The target is a SpoIIAA-like protein from Flavobacteriaceae.

Target sequence: MTKIINIDIGYVSIFDNYIIMEIDQGVIVTKEHNQLLVDIVDKFYKDKGVVYISNRKNSYSVNPSVYYETNKIKNIIGLAVVSENGMAVSNAEIEKLFFNKPFEIFSNLEDAKKWANKLYKKMKKN

Starting minibinder sequence: MTIRQRIRIRILRRIAARLIPQIKALGEKLLEDLEDEEVNRQLFSVHRQLERVHQQIGDIEDAA

All structures and outcomes here are computed predictions, and none has been checked by experiment.

Q: What happens when the binder's first helix is mutated from R to E at position 4?

A: The design ranks about the same, so the starting sequence remains the working design. Neither R4 nor E4 keeps a steady contact with the target, which probably explains why even a reversal of charge makes little difference.

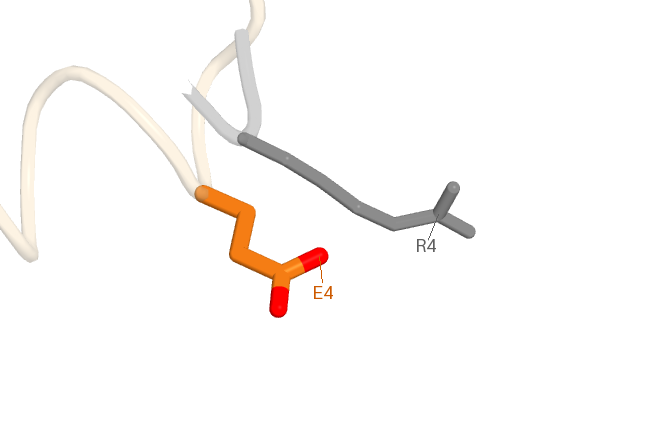
R to E at position 4, with the old side chain in gray and the new one in orange; target residues, blue in close-ups, are too distant to appear here. Only one of the repeated predictions is pictured each time, with dashes for its possible hydrogen bonds; the text follows the consensus of the predictions, so the two can differ.

Q: How does L to K at position 50, in the binder's second helix, affect the complex?

A: It is predicted to destabilize the complex severely and is dropped. L50 rests against the target's I94, whereas the K50 binder cannot be placed reliably. A likely reason is that lysine brings a charge into a greasy contact, where it would have to shed water with little in return.

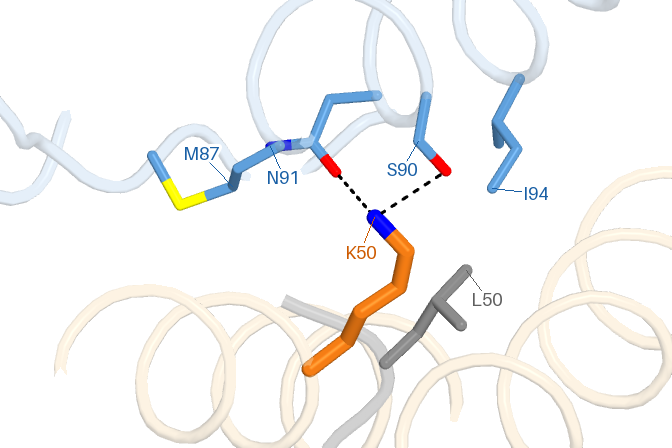
L to K at position 50, with target residues M87, S90, N91 and I94.

Q: What about N to D at position 40, earlier in the second helix?

A: The modelled interaction gets stronger, and D40 enters the working design. N40 forms hydrogen bonds with the target's N63 and S65, and D40 keeps the same partners. Aspartate is nearly the same shape as asparagine but negatively charged, so it may accept those hydrogen bonds more strongly without disturbing the fit.

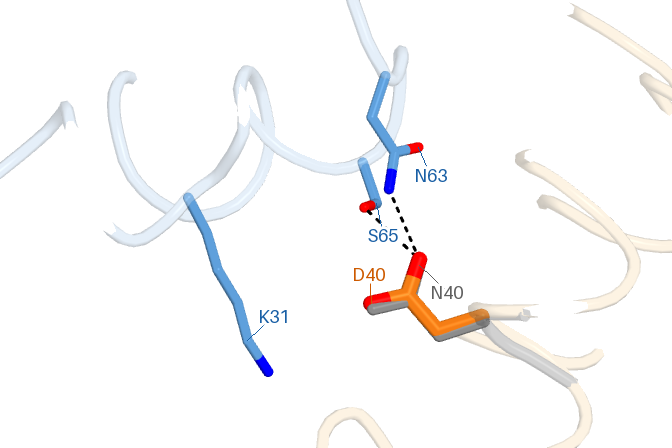
N to D at position 40, beside the target's K31, N63 and S65.

Q: With D40 in place, what does G to F at position 27 do in the first helix?

A: This design ranks far worse, and G27 stays. The glycine makes a backbone hydrogen bond with the target's Y68, so the helix runs very close to the target here. The F27 design has no dependable bound structure to inspect, but a large ring plausibly lacks room where there was only a hydrogen atom.

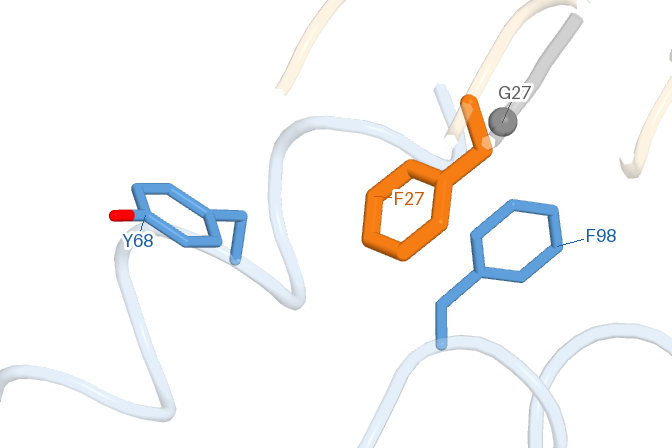
G to F at position 27, with Y68 and F98 of the target.

Q: Does I to L at position 20, also in the first helix, make a difference?

A: It is expected to hurt, and I20 is retained. Isoleucine sits snugly on the target's I94, while leucine only grazes I94 and its neighbour L97. Since these isomers are alike in size and greasiness, the loss probably comes from shape: moving the branch point loosens the packing.

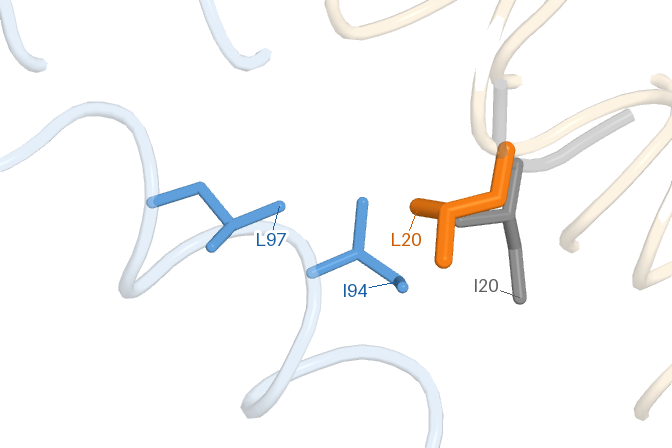
I to L at position 20, near target residues I94 and L97.

Q: How does the design fare with H to I at position 47, midway along the second helix?

A: The modelled interaction gets much weaker, so the mutation is discarded. H47 hydrogen bonds to the backbone of the target's V62 and lies against its P64. With I47, the prediction settles on no trustworthy arrangement. Isoleucine offers neither a hydrogen bonding group nor a flat ring, and this design alone cannot say which loss matters more.

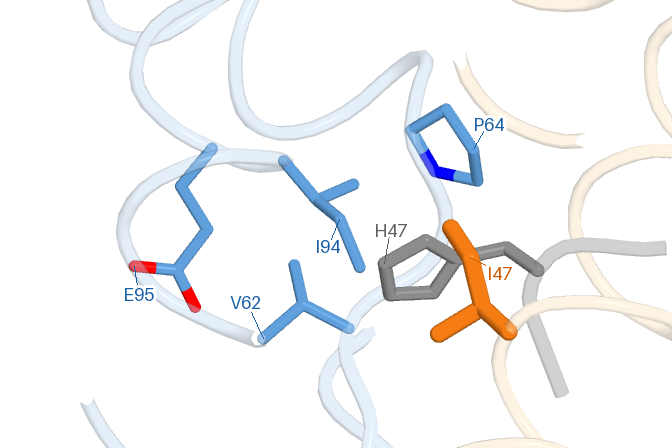
H to I at position 47, with the target's V62, P64, I94 and E95.

Q: What is the effect of I to V at position 23, in the first helix?

A: The ranking is essentially unchanged, and the working design keeps I23. Both side chains pack against the target's F98. Valine is one carbon smaller but still reaches the ring, suggesting that the extra carbon contributes little.

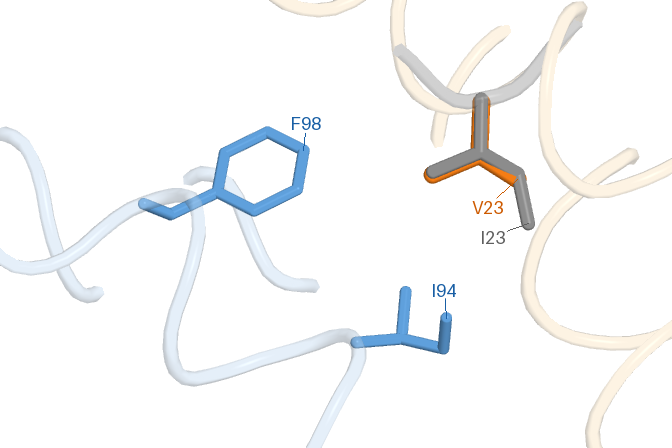
I to V at position 23, alongside target residues I94 and F98.

Q: Toward the end of the second helix, what comes of G to V at position 58?

A: The design ranks worse and is set aside. G58 only brushes the target's M87, while V58 packs against both G86 and M87. However, the binder's H54 stops packing against the target's N91. Valine may make its new contacts at the cost of nudging the preceding turn of helix out of place.

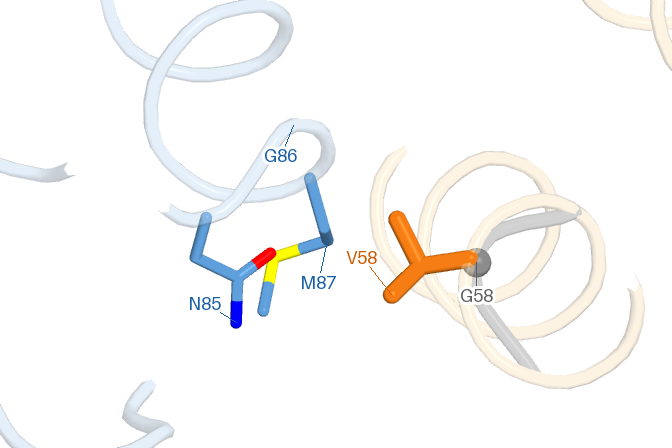
G to V at position 58, with N85, G86 and M87 of the target.

Q: One turn back along that helix, what does H to L at position 54 do?

A: It is predicted to destabilize the complex greatly, so H54 remains. The histidine nestles among the target's M87, S90 and N91 and hydrogen bonds to N91. Where the L54 binder would sit is uncertain. Leucine could suit the methionine, but it has nothing to offer the polar serine and asparagine, which may account for the loss.

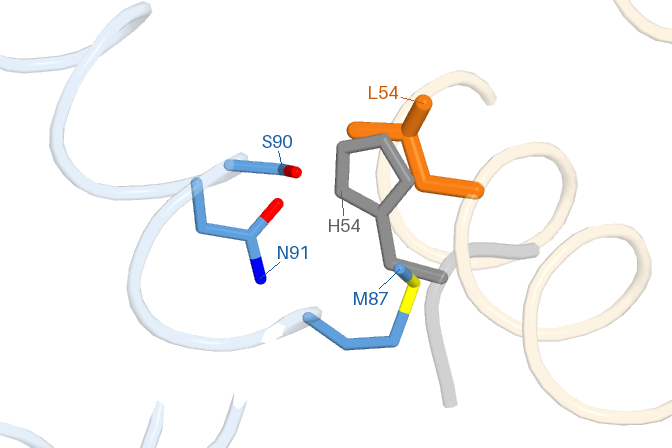
H to L at position 54, next to target residues M87, S90 and N91.

Q: How does E to Y at position 51, in the second helix, compare with the working design?

A: It ranks far worse, and E51 is kept. The glutamate packs against the target's S61 and hydrogen bonds to both S61 and the backbone of V62. Tyrosine gives these up and leans on the target's N91 instead. Although the mutation removes a negative charge close to the target's E95, any relief from repulsion appears too small to repay the lost grip on the loop.

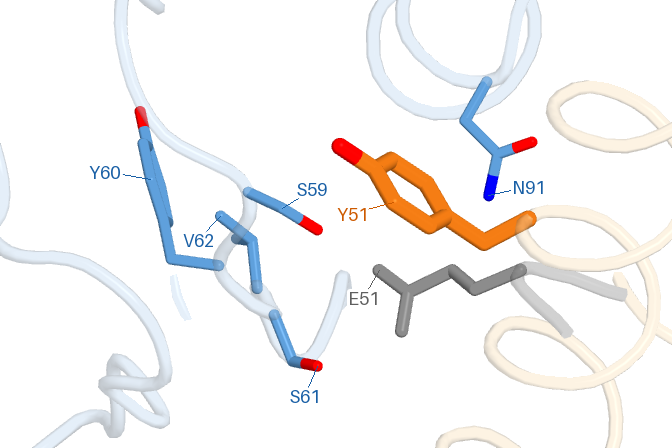
E to Y at position 51, with the target's S59, Y60, S61, V62 and N91.

Q: What follows from I to F at position 57, late in the second helix?

A: This mutation is expected to hurt badly and is not carried forward. I57 lies against the target's M87, and the F57 design yields no convincing bound arrangement. Both residues are hydrophobic, so the longer, rigid ring may simply fit poorly, though there are no reliable new contacts to confirm that.

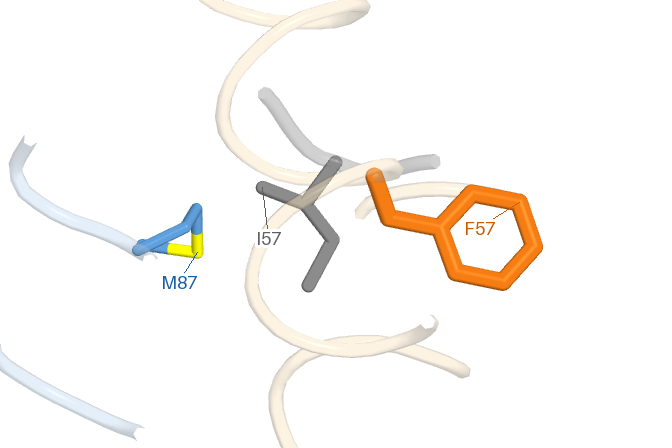
I to F at position 57, with the variant laid onto the earlier design's pose beside the target's M87.

Q: And G to F at position 58, the next residue along?

A: The modelled interaction holds about level, and G58 stays. Phenylalanine replaces glycine's glancing touch on the target's M87 with packing against N85 and M87. Unlike valine, it costs the binder's H54 no contact, perhaps because it does not branch right beside the backbone. The added packing brings no evident benefit.

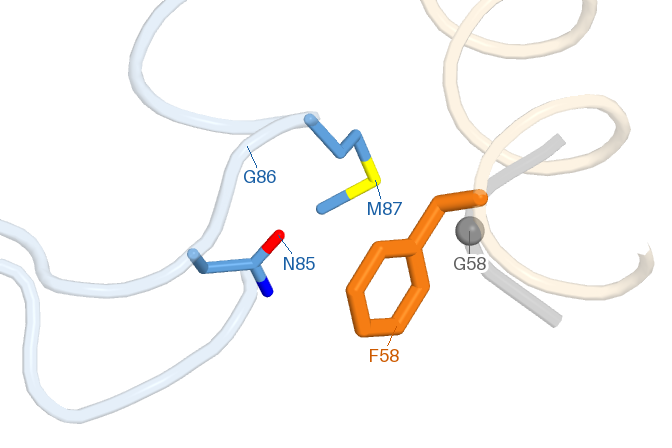
G to F at position 58, near target residues N85, G86 and M87.

Q: Back in the first helix, what does L to I at position 31 change?

A: The modelled interaction gets weaker, so L31 is retained. Either residue packs against the target's Y68, but contacts shift far away: the binder's E51 gains packing on the target's N91, and its H54 loses packing on the target's M87. Isoleucine's branch beside the backbone may tilt the binder a little, although the local contact does not explain the result.

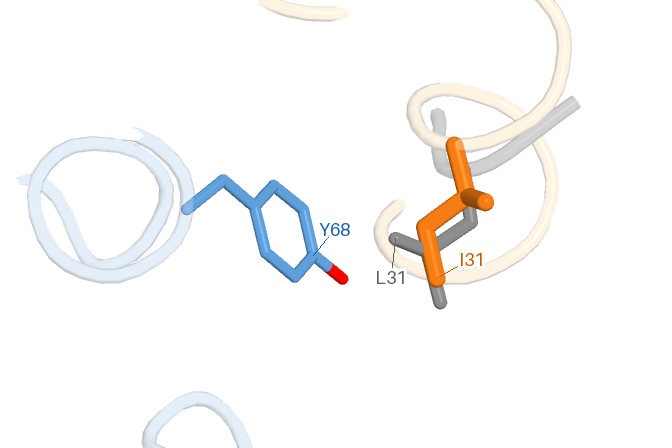
L to I at position 31, with the target's Y68.

Q: What happens with H to F at position 47, in the second helix?

A: It is predicted to stabilize the complex, and F47 joins D40 in the working design. Phenylalanine loses histidine's hydrogen bond to the target's V62 backbone, but it keeps the contact with P64 and extends to I94 and E95. There are costs elsewhere: the binder's L43 no longer packs against the target's P64, and its E51 loses both its packing on S61 and its hydrogen bond to the V62 backbone. The broader packing of the ring seems to outweigh these. Since isoleucine fares so poorly here, a flat aromatic shape probably matters more than greasiness alone.

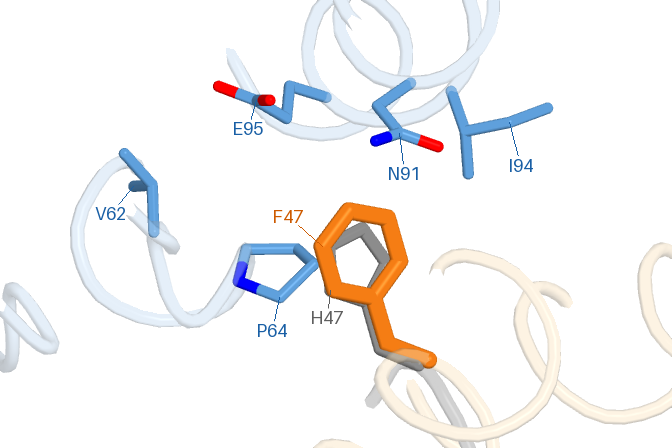
H to F at position 47, among target residues V62, P64, N91, I94 and E95.

Q: On this new working design, how does L to K at position 31 fare?

A: It ranks about the same, and L31 stays in the first helix. Lysine packs against the target's Y68 as leucine does, and the binder's E51 picks up a contact with the target's N91. Lysine's carbon chain can presumably lie along the ring while its charge stays in water. Taken with the isoleucine design, this suggests that position 31 is more sensitive to branching near the backbone than to a positive charge.

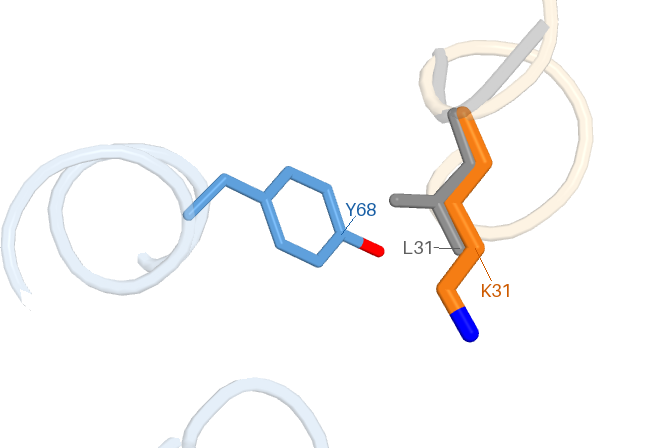
L to K at position 31, beside Y68 of the target.

Q: What about its neighbour in the helix, with L to W at position 30?

A: The modelled interaction gets far weaker, and the mutation is rejected. L30 packs against the target's Y68; W30 keeps that contact and also reaches S65, while the binder's E51 again meets the target's N91. These contacts do not explain so large a drop. One possibility is that the bulky ring crowds the area where the binder's D40 bonds to S65.

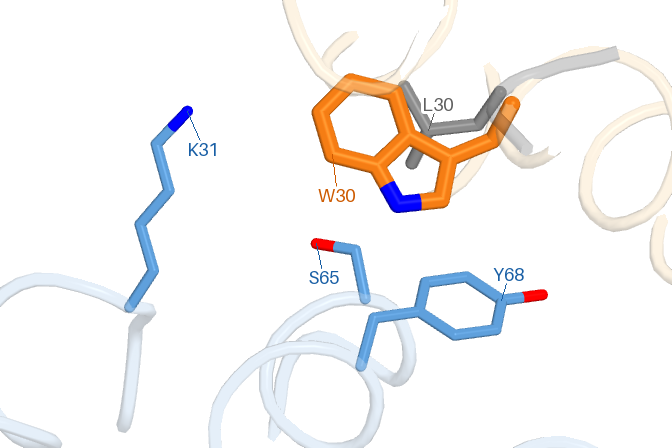
L to W at position 30, with target residues K31, S65 and Y68.

Q: How does the complex respond to F to K at position 47, in the second helix?

A: The mutation is predicted to destabilize it sharply, so F47 is kept. The ring packs against the target's P64, I94 and E95, whereas the K47 binder finds no well-defined placement. Lysine might seem a natural partner for E95, but the result fits the inference that this site prefers a flat ring to a flexible, charged chain.

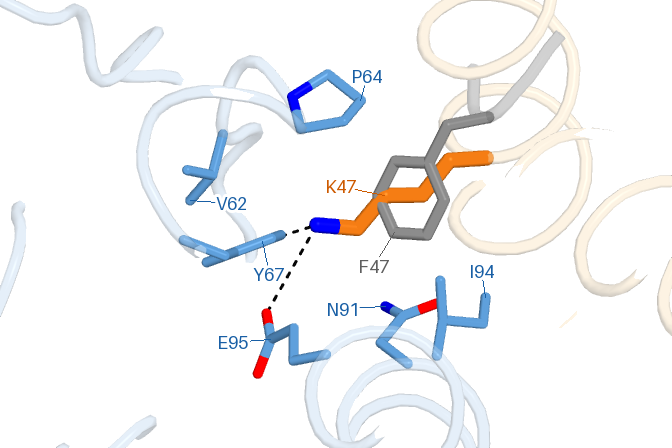
F to K at position 47, with the target's V62, P64, Y67, N91, I94 and E95.

Q: What does H to Q at position 54 do, farther along the same helix?

A: It is expected to hurt, and H54 remains. In the working design, histidine packs against the target's M87 and S90 and hydrogen bonds to N91. Glutamine holds on to M87 alone. The setback is milder than with leucine, but polarity by itself seems insufficient: histidine's rigid ring may both supply the packing and aim the hydrogen bond.

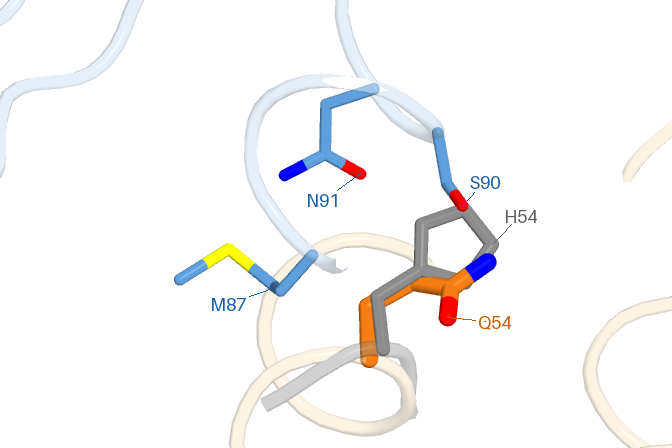
H to Q at position 54, near M87, S90 and N91 of the target.

The best design overall carries N to D at position 40 and H to F at position 47. It ranks far better than the starting binder, and its interface is predicted with confidence.

Its sequence is: MTIRQRIRIRILRRIAARLIPQIKALGEKLLEDLEDEEVDRQLFSVFRQLERVHQQIGDIEDAA

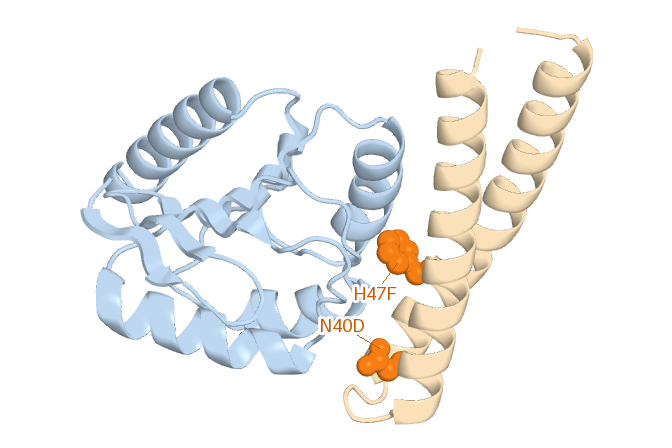
The whole final complex, with the target in pale blue, the binder in pale orange and the changed side chains, D40 and F47, as orange spheres.

For this target, the predictions favor a hydrophobic centre flanked by well-placed polar groups. The binder's I20, I23, F47 and L50 gather around the target's I94, while its I23 and L43 cover the target's F98. Position 47 does best with an aromatic ring, position 20 prefers isoleucine to leucine, and position 23 tolerates valine. At the target's Y68, the favored arrangement is glycine at binder position 27 for a close approach, leucine at 30, and leucine or lysine at 31.

Among the polar positions, the predictions favor aspartate at 40 for the target's N63 and S65, glutamate at 51 for its S61, and histidine at 54 for its M87, S90 and N91. They argue against lysine at 47 or 50, large rings at 27, 30, 51 or 57, and side chains that branch beside the backbone at 31, 47 or 58. Extra packing at position 58 brings no predicted gain, so the modelled interface appears to reward a matching shape at its centre more than added bulk at its edge.